Q: The target is a DUF3850 domain-containing protein from Rosenbergiella: MAVIHELKINPEYFVEVKDGRKKAELRKADREFLRGDYLLLREWNGYRFDRQLPVKVTHILPVRDFIPGGDDWVIMSFRMVTLDDISEIISAKVNDAGESL

The starting antibody Fv, with heavy (HC) and light (LC) chains each numbered sequentially, is: VH: EVQLVESGGGLVQPGGSLRLSCAASGYFHKNEDDHWVRQAPGKGLEWVARVELPDGIPSYNQKFKGRFTLSVDNSKNTAYLQMNSLRAEDTAVYYCARNFFAWWGQGTLVTVSS VL: DIQMTQSPSSLSASVGDRVTITCRSSQSFLDSKGFIVVHWYQQKPGKAPKLLIYTLYSLASGVPSRFSGSGSGTDFTLTISSLQPEDFATYFCSQYWGYTITFGQGTKVEIK

A: Every structure and outcome here comes from computation, and none from measurement.

Q: The first round makes HC E52F and HC P58T. Is the variant predicted to bind more strongly than the start, or more weakly?

A: More strongly, so it becomes the current lead. HC E52 has no lasting contact, whereas the phenylalanine lies against the target's helical S91 and N95. Neither residue at HC 58 holds a contact. The ring's added surface is the likelier cause, though the mutations arrive together.

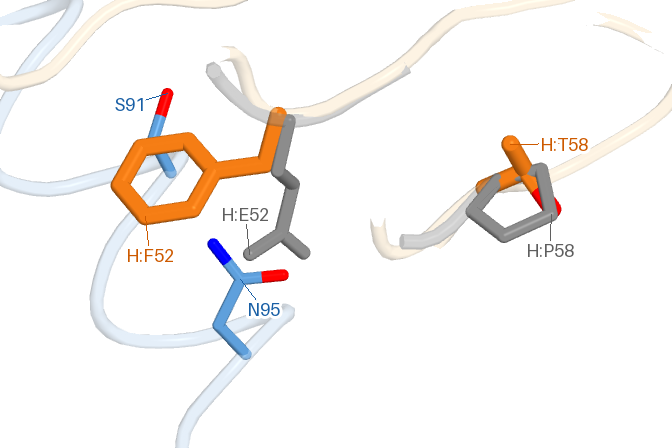
HC E52F and HC P58T near target S91 and N95, with the old binder laid onto the new pose, old side chains gray, new ones orange and target residues blue. Dashes in these pictures mark polar contacts in a single prediction; the text counts only contacts that most of the models share.

Q: What is the expected outcome of LC L30A with LC Y99N?

A: Probably unchanged binding, so the current lead stays. LC 30 hydrogen-bonds to target R42 through its backbone, which alanine does equally well. At LC 99, asparagine meets target V94 just as tyrosine does.

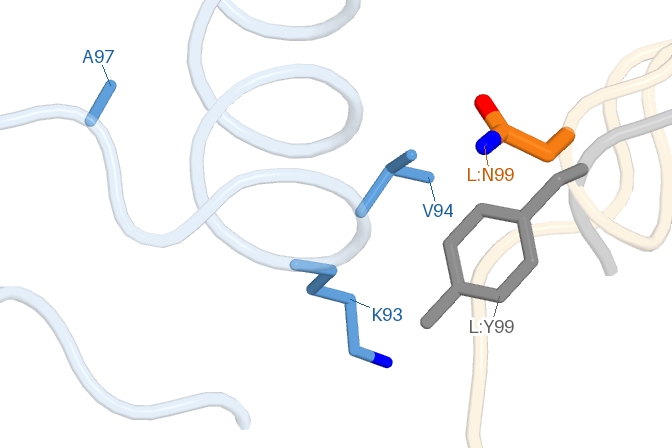
LC Y99N with target K93, V94 and A97.

Q: With HC P54N and HC D55S, is predicted binding tightened or loosened?

A: Tightened, by the look of it, and both carry forward. Neither new CDR-H2 residue holds a contact, and HC D55 only grazes target N95 beforehand. Elsewhere, HC F52 gains target I90 and V94 and HC N31 gains target S87, while LC Y57 loses target R51. The loop may settle differently, bringing the ring onto hydrophobic surface.

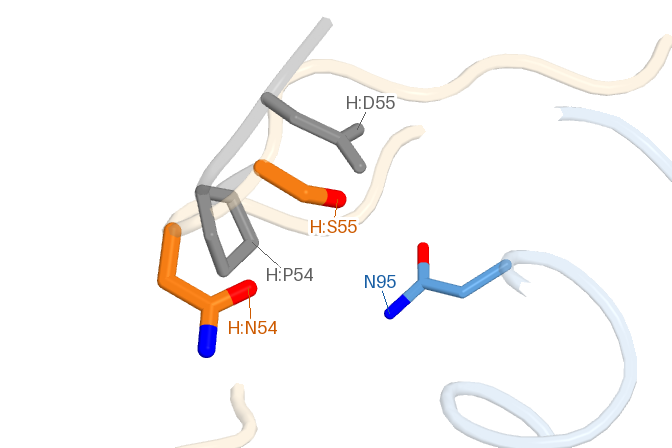
HC D55S and HC P54N near target N95.

Q: Do HC F52Q and LC I36T give a stronger or weaker predicted binder than the current lead?

A: A weaker one, so they are dropped. Glutamine gives up the phenylalanine's hold on target I90, S91 and V94, and threonine only brushes target Q52, where isoleucine rests. A polar amide probably suits that largely hydrophobic helix face poorly, but either mutation could contribute.

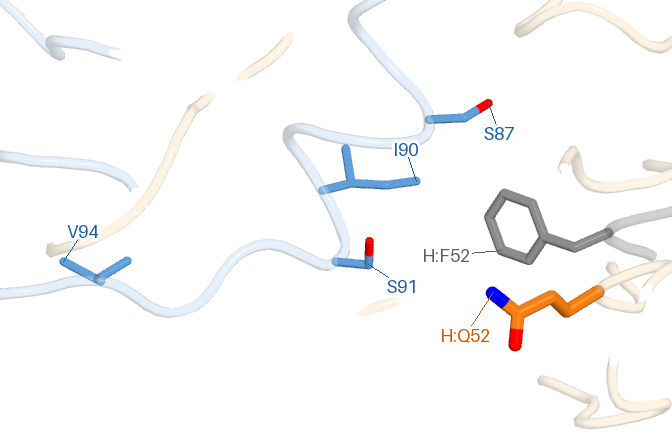
HC F52Q with target S87, I90, S91 and V94.

Q: What should we expect from HC I57V and LC F35V?

A: Probably unchanged binding, and neither is kept. HC 57 goes from resting against target V94 and N95 to skimming them. Valine at LC 35 keeps target P54 and I89 but loses L40 and I86, suggesting that a small nonpolar residue suffices there.

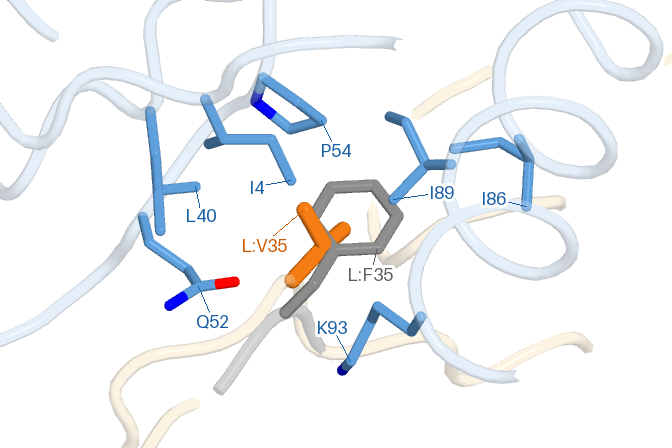
LC F35V with target I4, L40, Q52, P54, I86, I89 and K93.

Q: Do HC H29K and LC L30F tighten or loosen modelled binding?

A: Seemingly neither, so the current lead stands. Lysine replaces histidine's hydrogen bond to target D84 with a salt bridge, so the acid keeps a polar partner. LC F30 lies against target R48, giving up leucine's contact with target D50 and the backbone bond to target R42.

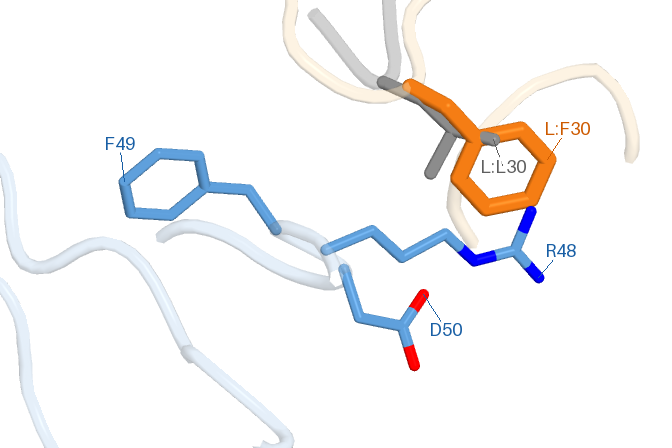
LC L30F with target R48, F49 and D50.

Q: Which better describes HC F100M with LC F35P, a stronger predicted binder or a weaker one?

A: A stronger one, which becomes the current lead. In CDR-H3, phenylalanine covers target I86 and I90, while methionine covers L83, I86 and S87. Its flexible chain may follow the helix better. Proline in CDR-L1 keeps target P54, I86 and I89, losing L40, and HC N31 gains a backbone hydrogen bond to target S87. This round cannot divide the credit.

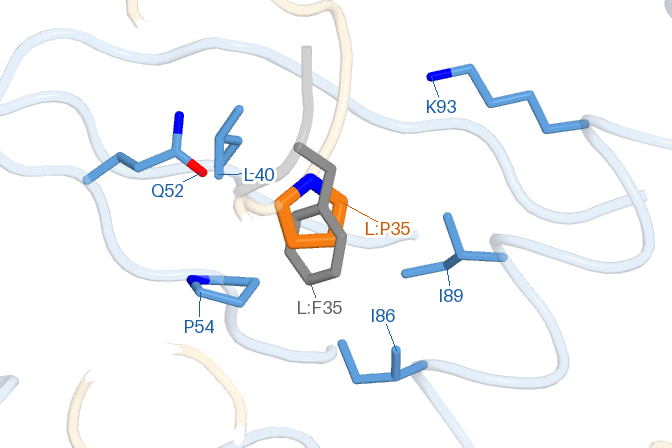
LC F35P with target L40, Q52, P54, I86, I89 and K93.

Q: What is the expected outcome of LC P35F with LC G98T?

A: Probably unchanged binding, so proline stays. The restored ring reaches target I4, Y38 and L40, retains P54 and I89, and loses I86. Threonine loses glycine's faint contact with target I90 and V94. The tie hints that HC M100 matters more than the proline, though LC G98T clouds the comparison.

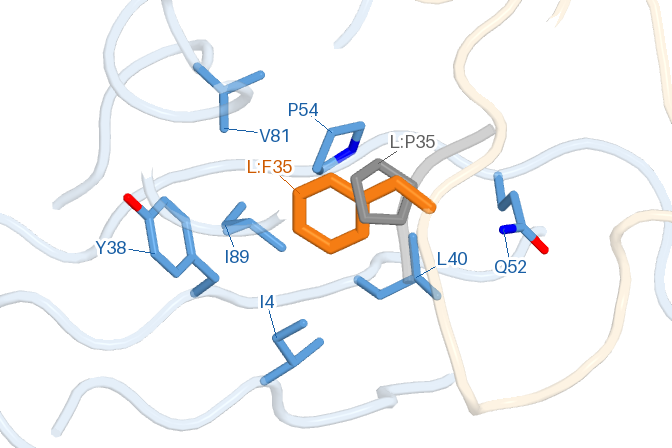
LC P35F with target I4, Y38, L40, Q52, P54, V81 and I89.

Q: With HC F52P and LC Y57K, is predicted binding tightened or loosened?

A: Greatly loosened, and both are discarded. No reliable bound arrangement emerges, so the new contacts are unknown. The pair removes the ring on target I90, S91 and V94 and the ring on target K18 and L53. Proline might also distort CDR-H2, and lysine might be repelled by target K18.

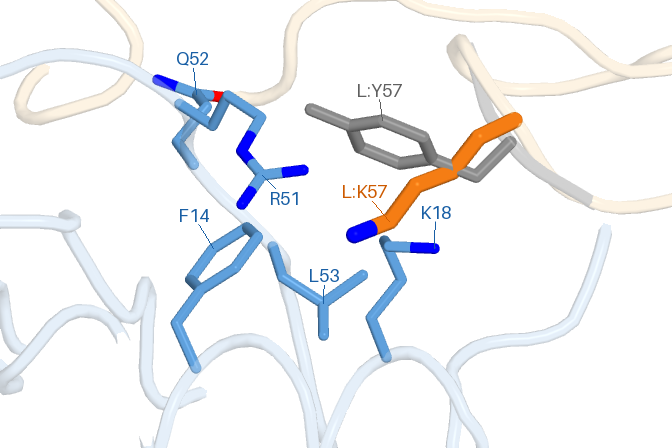
LC Y57K with target F14, K18, R51, Q52 and L53, the variant laid onto the earlier design's pose.

Q: Do HC E32I and LC K33G make a stronger or weaker predicted binder?

A: A stronger one, now the current lead. Both positions stay peripheral, HC 32 grazing target S87 and LC 33 grazing target I4 and E6, and now L40. However, HC Y27 gains a hydrogen bond to target D84, and the backbone bond to target Q52 passes from LC I36 to LC G34. The benefit may come indirectly, through repositioned loops.

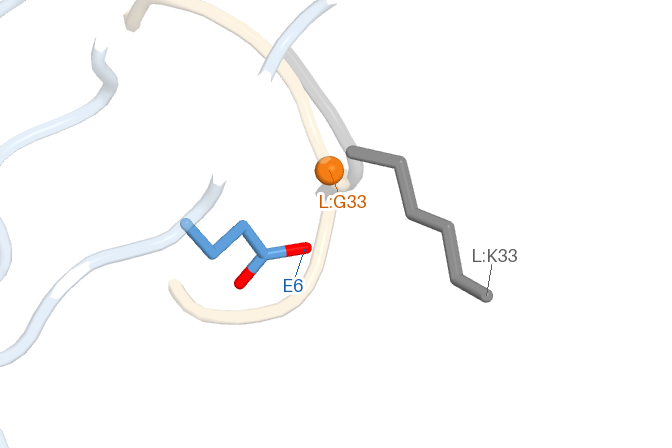
LC K33G near target E6.

Q: What is expected of HC H29F with LC D31L?

A: Probably diminished binding, so neither is kept. Phenylalanine cannot make histidine's hydrogen bond to target D84, and HC Y27 loses that residue too. Leucine forfeits aspartate's salt bridge with target R42. Both charged target residues lose polar partners, plausibly explaining the decline.

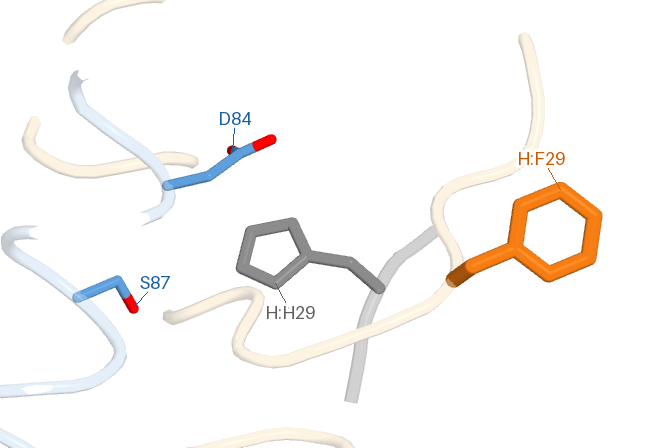
HC H29F with target D84 and S87.

Q: Do HC H29F and HC M100F tighten or loosen modelled binding?

A: They appear to loosen it, and the current lead stays. Again HC 29 and HC Y27 both let go of target D84, while phenylalanine at HC 100 trades target L83 for I90. The repeated loss at D84 casts suspicion on HC H29F, although it is never tested alone.

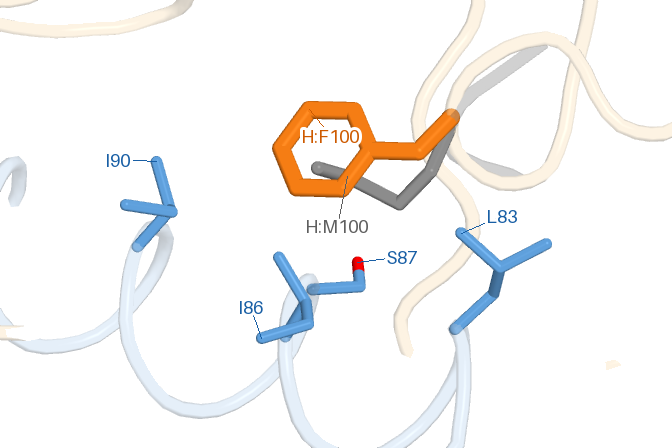
HC M100F with target L83, I86, S87 and I90.

Q: Is HC M100F with LC S32P predicted to be stronger or weaker?

A: Far weaker, with no trustworthy placement on the target, so it is set aside. In the current lead, methionine covers target L83, I86 and S87, while serine merely brushes target Q52. Earlier designs dock with HC F100, so the larger problem may be proline constraining the CDR-L1 backbone.

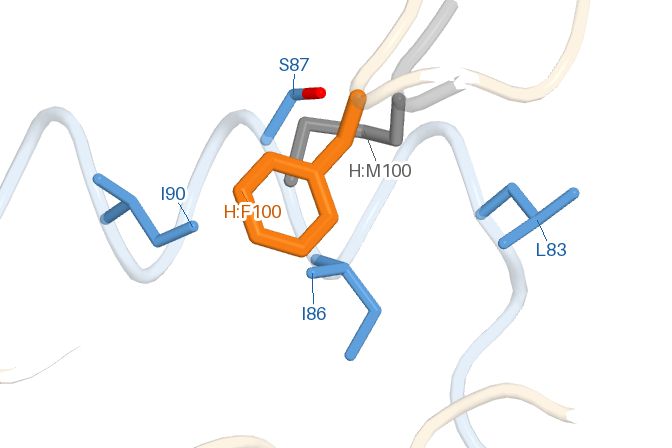
HC M100F with target L83, I86, S87 and I90.

Q: What is the expected outcome of HC R50T and LC L30D?

A: Probably diminished binding, so both are dropped. Threonine loses arginine's slight contact with target I90 and V94, and LC D30 keeps the backbone bond to target R42. Those changes explain little, but HC Y27 and HC H29 both lose contact with target D84, suggesting a wider shift.

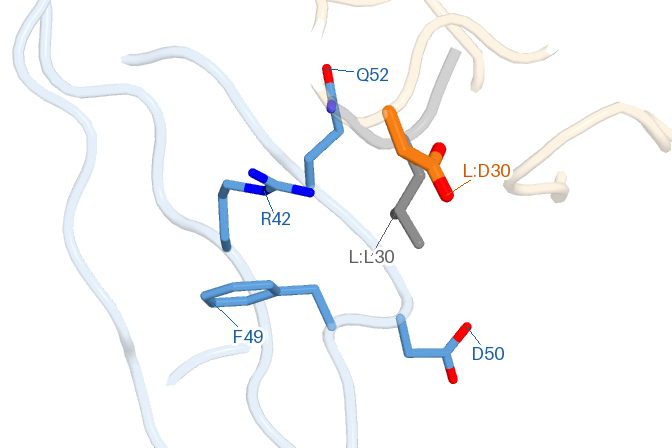
LC L30D with target R42, F49, D50 and Q52.

Q: With LC P35I and LC I36T, is predicted binding tightened or loosened?

A: Loosened, by the look of it, leaving the current lead in place. Isoleucine keeps target P54 and I89 and swaps I86 for I4. Threonine replaces nonpolar contact with a hydrogen bond to target Q52, while HC Y27 loses target D84. Both variants containing LC I36T decline, so a polar residue may fit poorly here.

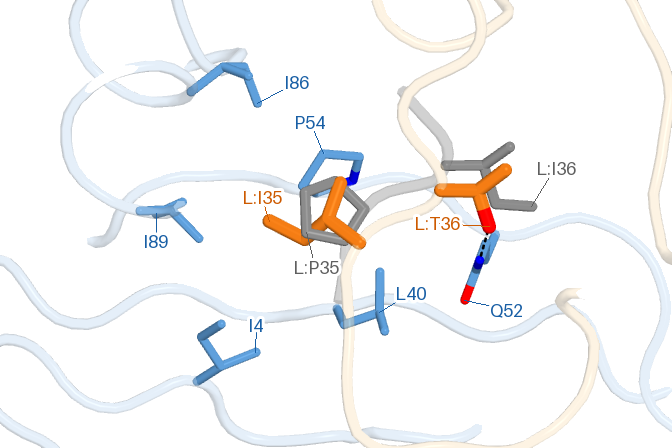
LC P35I and LC I36T with target I4, L40, Q52, P54, I86 and I89.

Q: Do LC G34T and LC Y54Q give a stronger or weaker predicted binder?

A: A much weaker one, which is not kept. Threonine loses glycine's backbone bond to target Q52, perhaps because a branched residue cannot adopt the same turn. Glutamine at framework position LC 54 keeps target L83 but loses T82. The hydrogen bonds from HC Y27 and HC H29 to target D84 also disappear.

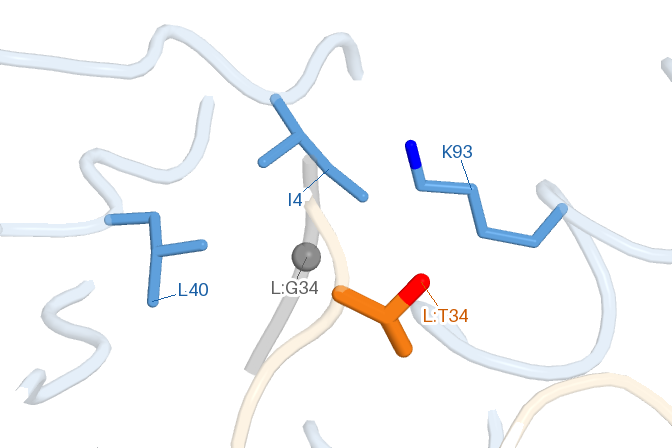
LC G34T with target I4, L40 and K93.

Q: What is expected of LC L30A and LC Y99N, this time on the current lead?

A: Probably unchanged binding again, and neither carries forward. The backbone bond to target R42 survives. Tyrosine now lies against target V94, A97 and E99, while asparagine only skims V94, so those contacts seem to add little.

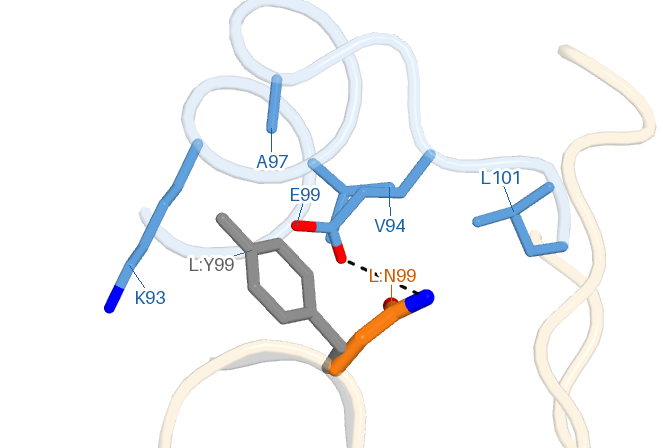
LC Y99N with target K93, V94, A97, E99 and L101.

Q: Do HC Y27L and LC G33E tighten or loosen modelled binding?

A: They appear to loosen it, so both are dropped. Leucine lacks tyrosine's hydroxyl and loses target D84, and HC N31 slips from target S87, E88 and S91. Glutamate only grazes target K93, leaving glycine's place near target I4, E6 and L40. The lost hydrogen bond is a plausible cause, though unproven.

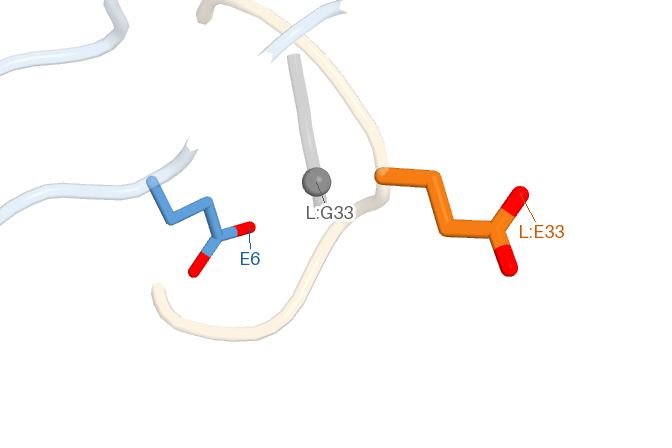
LC G33E near target E6.

Q: Which design is best overall?

A: The one from round ten, predicted to bind far better than the start, with a confidently modelled interface. It carries HC E32I, E52F, P54N, D55S, P58T and F100M, plus LC K33G and F35P.

Its sequence is: VH: EVQLVESGGGLVQPGGSLRLSCAASGYFHKNIDDHWVRQAPGKGLEWVARVFLNSGITSYNQKFKGRFTLSVDNSKNTAYLQMNSLRAEDTAVYYCARNMFAWWGQGTLVTVSS VL: DIQMTQSPSSLSASVGDRVTITCRSSQSFLDSGGPIVVHWYQQKPGKAPKLLIYTLYSLASGVPSRFSGSGSGTDFTLTISSLQPEDFATYFCSQYWGYTITFGQGTKVEIK

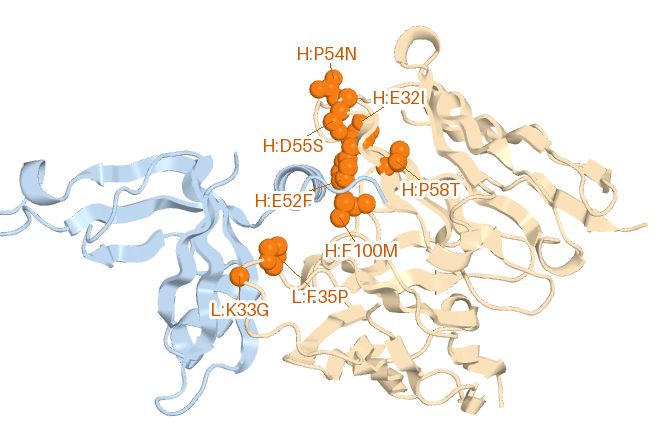
The whole final complex, with the target pale blue, the binder pale orange and side chains differing from the start as orange spheres.

Q: What does this target want from a binder?

A: The predictions favor nonpolar cover along its helix from L83 to V94: phenylalanine at HC 52 against target I90, S91 and V94, and methionine at HC 100 against target L83, I86 and S87. LC 35 accepts nonpolar residues of varied size against target P54 and I89. LC I36, LC Y54 and LC Y57 look worth keeping, against target Q52, T82/L83 and K18/L53 respectively.

They also favor polar partners for exposed charges: HC Y27 and histidine or lysine at HC 29 for target D84, and LC D31 for target R42. Glycines suit LC 33 and 34, the latter bonding to target Q52 through its backbone. The side chains of LC L30 and LC Y99 seem dispensable.

The predictions disfavor nonpolar replacements facing target D84 or R42, polar ones at HC 52 or LC 36, and proline at HC 52 or LC 32. Since the mutations all come in pairs, each single-position preference remains an inference.